Target, the C-terminal domain of an RNA polymerase alpha subunit from Paenibacillus: MGSTFTATGTPLKYQFPMDEVYYKQSIYILASGSRRNPRSIARVLNALHDNGLRTIGDVLRTSLDDLLKLRNFGSTGQQILLELLENFGPGSNL

Starting binder, a 117-residue nanobody: EVQLVESGGGLVQPGGSLRLSCVGSGRQFSEASFGWYRQAPGQEPEFLARISKLDRAYYADSVKGRFTISRDLAKSTVYLQMDYLKPEDTAVYYCNAFNLKGTSNAWGQGTQVTVSS

In silico complex, binder last:
Amino acid sequence: MGSTFTATGTPLKYQFPMDEVYYKQSIYILASGSRRNPRSIARVLNALHDNGLRTIGDVLRTSLDDLLKLRNFGSTGQQILLELLENFGPGSNL
Amino acid sequence: EVQLVESGGGLVQPGGSLRLSCVGSGRQFSEASFGWYRQAPGQEPEFLARISKLDRAYYADSVKGRFTISRDLAKSTVYLQMDYLKPEDTAVYYCNAFNLKGTSNAWGQGTQVTVSS
């Protein structure tokens, strides 16, 4: 029970709850909520896409451990992604 | 790092109420978002409620109207008020803290809630 909730092994969906209708939507909609440099955001989202993570659901089913295994995706990319997820959802009130 | 301790679980009759507490240690309490989750034996964990660092609350449909999440920064504590409890609410309840600045994801050890006559 407690081990399922380790800091790095827990799927992101448990930290970024959202309506399942968003799970099939493109990861690129995450860009709309960020104040970061658009080129940095695009680089991160492209890296996710190139690793096969193309929908929000694909991302939410990964863990922090899974993200560290992606090609061309390091700790900075992870930070940007987590910020995008936290800020996402014009009606979610997260 | 951040450590969380849940308390307030117990045995309650259907229709009753409980308030769970999640006490956090660490200087980053005000910068974190917090959530409550539960897990019954043999089932996947279920999201219940989350409160942002701006005090914006979000609830799963299954508990909306019955559960209320809140926090008290002075006490470094997050609460889950559970009203109109049903046998289906029986589970171990977990508190979660997430802080982007540290990329930290902390869970407590859980508190048992049993709703039975």
């Amino acid at each position: 029970m407690g081990s399922t909730f380790t800091a790095t092994g827990t799927p992101l969906k448990y930290q970024f709850p959202m309506d399942e209708v968003y799970y099939k939507q493109s990861i690129y909609i995450l860009a709309s909520g960020s104040r970061r440099n658009p080129r940095s955001i695009a680089r991160v989202l492209n890296a996710l896409h190139d690793n096969g993570l193309r929908t929000i659901g694909d991302v939410l089913r990964t863990s922090l451990d899974d993200l560290l295994k992606l090609r061309n995706f390091g700790s900075t990319g992870q930070q940007i992604l987590l910020e995008l997820l936290e800020n996402f959802g014009p009606g979610s009130n997260l | 790092e951040v450590q969380l301790v849940e308390s307030g679980g117990g045995l309650v009759q259907p229709g009753g109420s409980l308030r769970l507490s999640c006490v956090g240690s660490g200087r980053q309490f005000s910068e974190a978002s917090f959530g409550w989750y539960r897990q019954a034996p043999g089932q996947e964990p279920e999201f219940l409620a989350r409160i942002s660092k701006l005090d914006r609350a979000y609830y799963a449909d299954s508990v909306k109207g019955r559960f209320t999440i809140s926090r008290d920064l002075a006490k470094s504590t997050v609460y889950l008020q559970m009203d109109y409890l049903k046998p289906e609410d029986t589970a171990v309840y977990y508190c979660n803290a997430f802080n982007l600045k540290g990329t930290s994801n902390a869970w407590g050890q859980g508190t048992q809630v049993t709703v039975s006559s």

The site on the target combines a helical surface (L64, S75, Q78, Q79, L82, E83, E86) with loops, chiefly the N-terminal stretch from S3 to P17 and the C-terminal P90, G91 and L94. Residues are numbered sequentially along each chain, not by an antibody scheme, and all substitutions are in the binder. The structures and outcomes here are computed, and no binding was measured. Each mutant is built on and compared with the baseline, the best design so far. The first baseline is the starting nanobody, which has no reliably predicted position on the target.

The modeled complex suggests that N96M/F98K/L100H, all in CDR3, loosens binding relative to the baseline. Neither design docks reliably, so contacts cannot explain the difference. The substitutions are dropped.

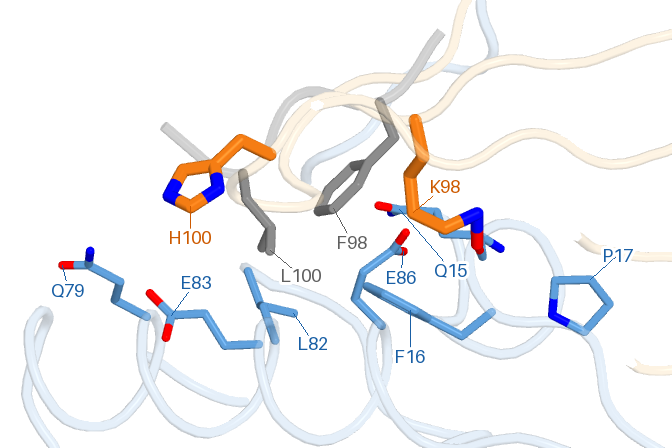
F98K and L100H with target Q15, F16, L82 and E86, showing old side chains in gray, new ones in orange and target residues in blue. The close-ups each come from a single predicted structure, whose polar contacts are dashed; the text follows the consensus of the predictions, so the two can differ.

K101A is expected to strengthen binding. The nanobody now takes a defined position, with the backbone of A101 in CDR3 hydrogen-bonded to target Q79. Since that bond needs no side chain, removing the long, charged lysine may simply let the loop settle against the helix. This mutant becomes the baseline.

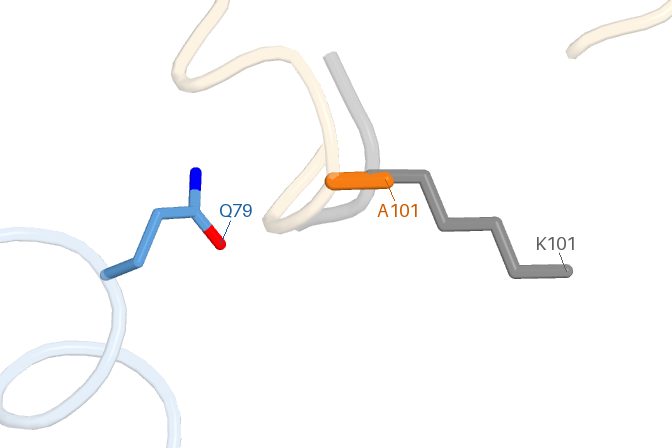
K101A with target Q79.

For Y58K/F98M/T103L, predicted affinity is similar to that of the baseline. The binder shifts, and position 58 in CDR2 trades contact with target P17 and P90 for a hydrogen bond to the backbone of target E86. M98 keeps the phenylalanine's contacts with target F16 and L82 but loses Q15, while L103 lies against target S75, Q78 and Q79 instead of L82. Gains and losses appear to cancel, and the baseline stands.

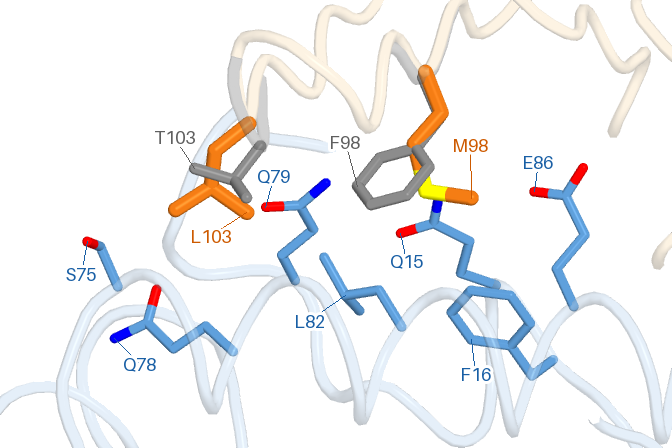
F98M and T103L with target F16, Q78, Q79 and L82, the old binder overlaid on the new pose.

According to the prediction, G102R/T103V/N105T makes the binder better at holding the target. Valine, an apolar match for threonine in shape, keeps position 103 against target L82 and adds L64, a sensible fit for a pair of leucines. T105 stays against target A7 and now hydrogen-bonds to Q15, whereas R102 finds no lasting partner. In the framework, binder Q39 and the P45 backbone gain hydrogen bonds to target T4 and Y14, respectively. No substitution can be credited alone, and all three enter the baseline.

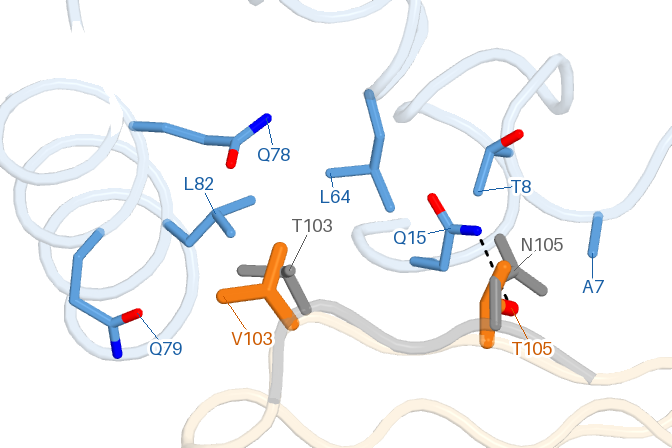
N105T and T103V with target A7, Q15, L64 and L82.

In the model, R50K in CDR2 loosens binding. Lysine keeps the hydrogen bond to the target Q15 backbone and adds a salt bridge to target E86, but loses the arginine's close contact with Q15 and P17. The framework bonds from binder Q39 and P45 also disappear. In this setting the salt bridge apparently does not repay those losses, and the baseline keeps R50.

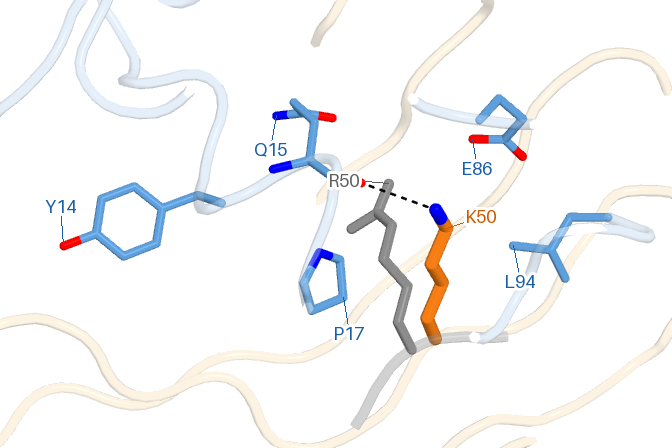
R50K with target Q15, P17 and E86.

F34Y/Y58N/F98L is expected to weaken binding. Position 34 in CDR1 makes no sustained contact as either residue. The Y58 ring rests on target P17 and P90, a common pairing of aromatic and proline rings, whereas N58 only grazes target G91 and S92. L98 retains target F16 but lets go of Q15 and L82. The reduced coverage plausibly explains the result, and the mutant is set aside.

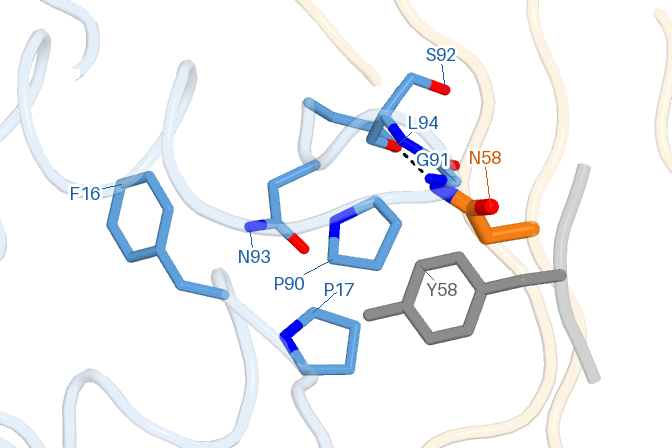
Y58N with target P17, P90, G91 and S92.

Predicted affinity for L54D/Y58N/F98L is lower than for the baseline. Position 54 stays clear of the target before and after. In a shifted pose, N58 reaches target P90 and G91 but not P17, and L98 touches target Q15 and F16 but not L82. The shared Y58N/F98L pair is the likely liability in this mutant and the previous one, though its halves are not separated. The baseline is unchanged.

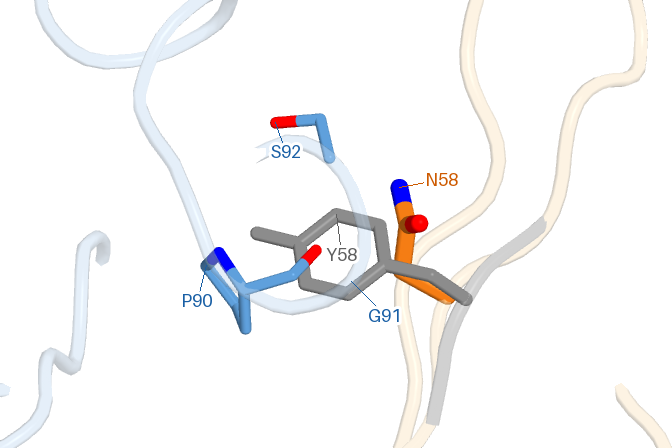
Y58N with target P90, G91 and S92, the old binder overlaid on the new pose.

The prediction is that Y58N/L100I/A101R leaves the binder worse at holding the target. I100 preserves the leucine's contacts with target L82, E83 and E86 and adds F16, and R101 only brushes target Q79, as alanine does in this baseline. N58 again gives up firm contact with the target prolines, and the framework bonds from binder Q39 and P45 are lost. Y58N is the recurring suspect, although F98 is intact here and the other substitutions may contribute. None is kept.

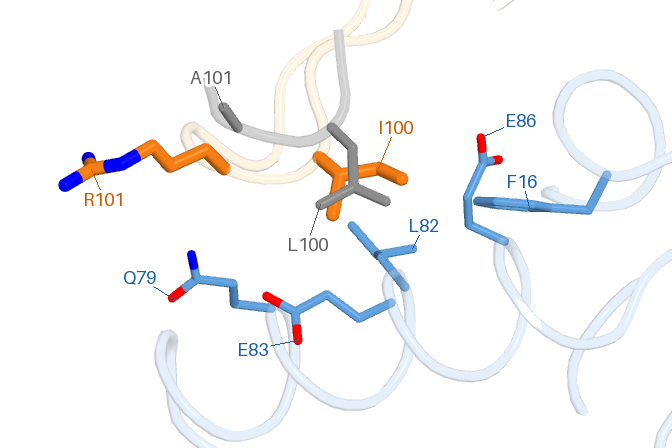
L100I and A101R with target F16, Q79, L82, E83 and E86.

Modeling suggests that R50K/N96S/F98E loosens binding greatly. The mutant has no reliable docking position, so only the old contacts are informative. N96 lies at the fringe of target Y14 and Q15, while F98 covers target Q15, F16 and L82. A carboxylate would be costly to bury on that largely apolar patch, and it could add to the penalty already seen for R50K. The baseline stands.

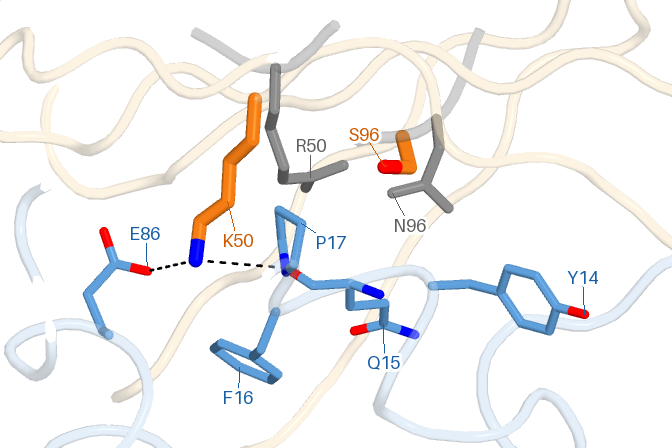
R50K and N96S with target Y14, Q15, P17 and E86.

The expectation for S33R/L100I/T105N is weaker binding. Serine 33 in CDR1 has no stable partner, whereas arginine reaches far enough to hydrogen-bond to target Q15 and form a salt bridge with E86. I100 keeps the helix contacts and adds target L94. However, N105 loses target A7 while still bonding to Q15, and binder R50 leaves target P17 as the pose shifts. The contacts do not clearly account for the net decline, and the mutant is dropped.

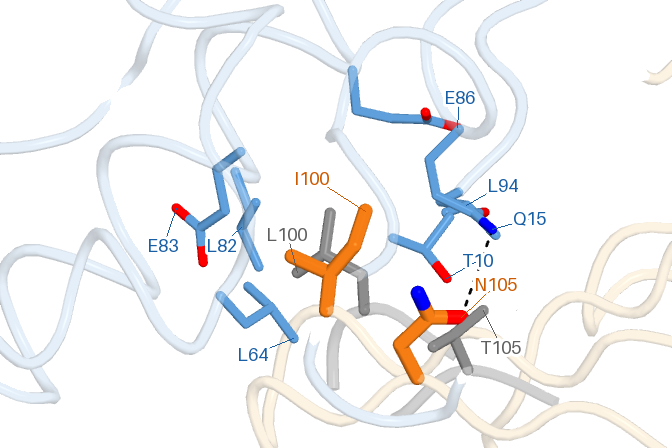
L100I and T105N with target Q15, L82, E83, E86 and L94.

Mutant R50N/N96F/F98W has far lower predicted affinity than the baseline, and its position on the target is unresolved. Asparagine is probably too short to reproduce the contacts of R50 with target Q15 and P17. The added bulk at 96 and 98 may also crowd the target loop from Y14 to F16. None of these substitutions is carried forward.

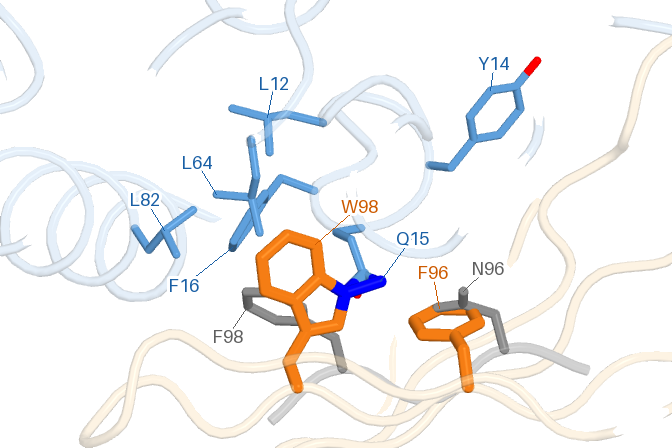
F98W and N96F with target Y14, Q15, F16 and L82.

According to the prediction, S33R/R50K/F98V makes the binder far better at holding the target. The pose shifts so that both R33 and K50 form salt bridges with target E86. R33, replacing an unengaged serine, bonds to the target Q15 backbone as R50 did, while K50 bonds to the target P90 backbone. The smaller V98 touches only target F16. Binder E44 gains a hydrogen bond to target Y14, and binder Y58 moves from target P17 toward G91 while staying on P90.

R50K alone is unfavorable, as is S33R in other company, so the substitutions probably depend on one another. R33 may cover Q15 and free K50 to reach elsewhere, with valine making room for the shift. All three join the baseline.

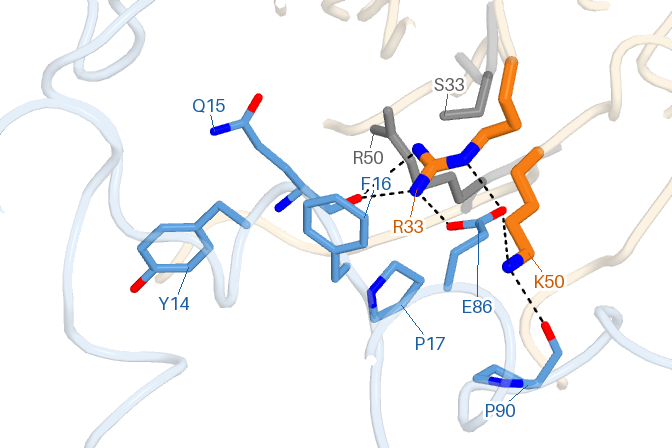
R50K and S33R with target Q15, P17, E86 and P90.

The modeled complex suggests that R56L/V103P/T105V loosens binding. L56 settles against target L94, which arginine only skims, and P103 extends contact from target Q79 to Q78 and L82. Valine lacks the hydroxyl of T105, and although it touches target A7, Q15 and L64, the hydrogen bonds to the A7 backbone and Q15 are gone. Their loss, perhaps with proline constraining CDR3, may outweigh the added apolar contact. The baseline is retained.

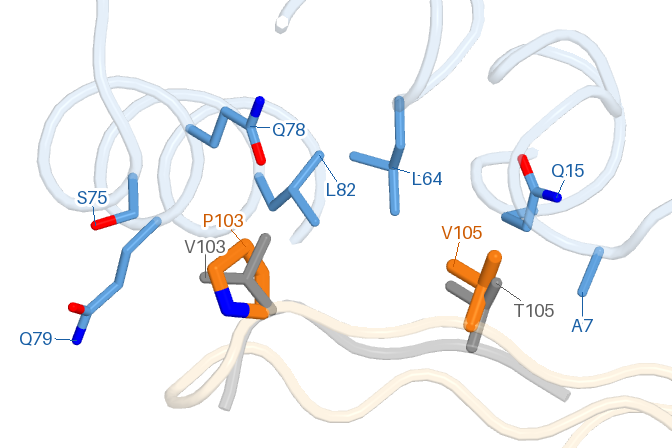
V103P and T105V with target A7, Q15, L64, Q79 and L82.

Y58F/L100I/V103I is expected to leave binding essentially unchanged. F58 sits on target P90 and G91 as tyrosine does, suggesting that the hydroxyl contributes little. I100 loses target F16 but keeps L82, E83 and E86, and I103 adds target S75 and Q78 to Q79. These conservative substitutions appear tolerated together, but they are not adopted.

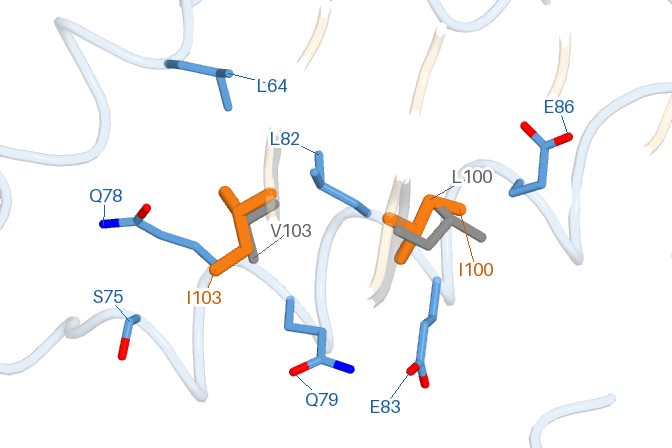
L100I and V103I with target S75, Q78, Q79, L82, E83 and E86.

For Y58K/V98I/L100N, predicted affinity falls far below the baseline, and no dependable pose emerges. L100N puts a short polar group where leucine covers target F16, L82, E83 and E86, making it a plausible cause. Y58K, tolerated in an earlier combination, removes the ring from target P90, and V98I adds bulk beside target F16. Their shares cannot be separated, and the baseline stands.

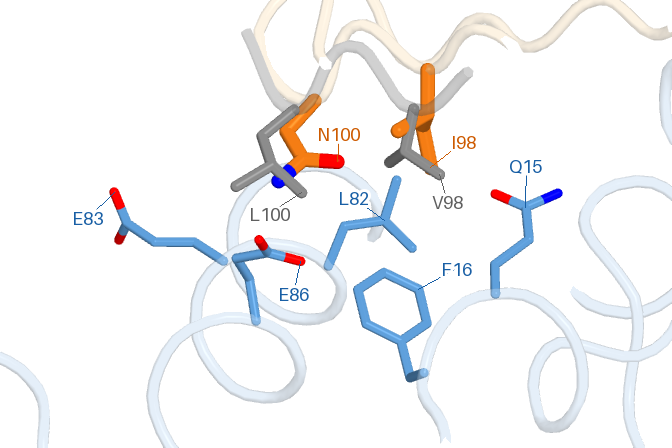
L100N and V98I with target F16, L82, E83 and E86.

The prediction is that K50R/N96D/V103K makes the binder far worse at holding the target, again without a reliable pose. Arginine may not fit where K50 links target E86 and the P90 backbone now that R33 is present. D96 places a negative charge near target Q15, and K103 replaces the compact valine against target Q79 with a long cation. Any of these could be responsible, and none is kept.

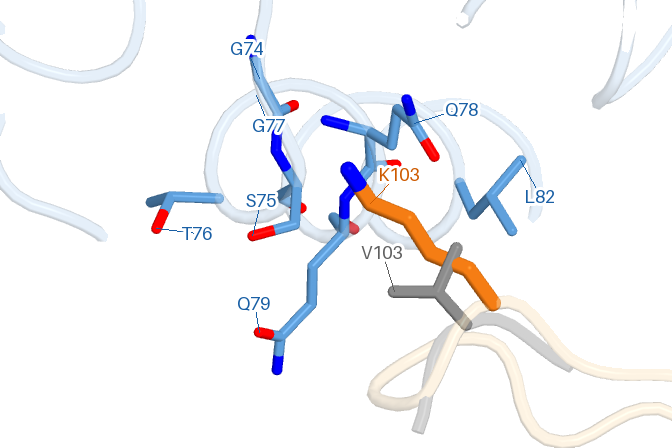
V103K with target S75, Q78, Q79 and L82, the mutant overlaid on the baseline pose.

The best design overall carries S33R/R50K/F98V/K101A/G102R/T103V/N105T. It has a confidently modeled interface and is predicted to bind far better than the starting nanobody.

Final sequence: EVQLVESGGGLVQPGGSLRLSCVGSGRQFSEARFGWYRQAPGQEPEFLAKISKLDRAYYADSVKGRFTISRDLAKSTVYLQMDYLKPEDTAVYYCNAVNLARVSTAWGQGTQVTVSS

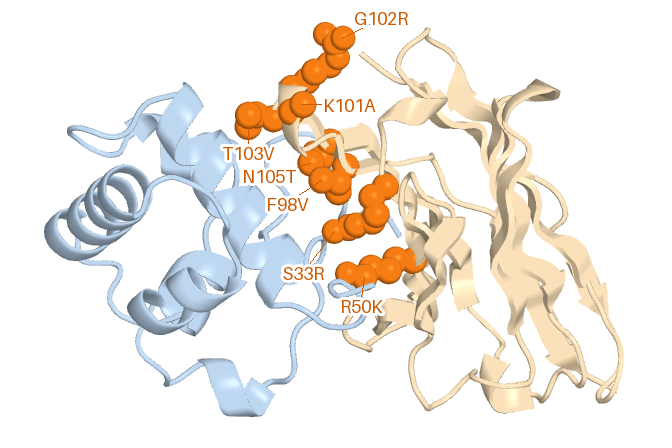
The whole final complex, with the target in pale blue, the binder in pale orange and side chains that differ from the start as orange spheres.

Against this target, the predictions favor two positive side chains converging on target E86, with binder R33 and K50 also bonding to the target backbone at Q15 and P90, respectively. They arrive together with a small apolar V98 against target F16 and are best treated as a set. The helical surface suits leucine or isoleucine at binder 100, a small residue at 101, and valine or isoleucine at 103. Threonine at 105 supplies hydrogen bonds to target A7 and Q15, and an aromatic ring at 58 suits target P90 and G91.

The binder framework carries much of the remaining interface. Y37, P45, Y94 and W107 gather around target F5 and Y14, F47 rests on target P17, and Q39 and E44 hydrogen-bond to target T4 and Y14. None of these positions is varied.

The predictions disfavor R50K on its own and combinations that put charged or polar residues at 98 or 100, lysine at 103, asparagine at 58, or anything tried in place of N96. Most of these cautions rest on multiple substitutions, so the individual culprits remain uncertain. Throughout, an added salt bridge or extra contact is not enough for a predicted gain, which appears to depend on how the rest of the interface fits around it.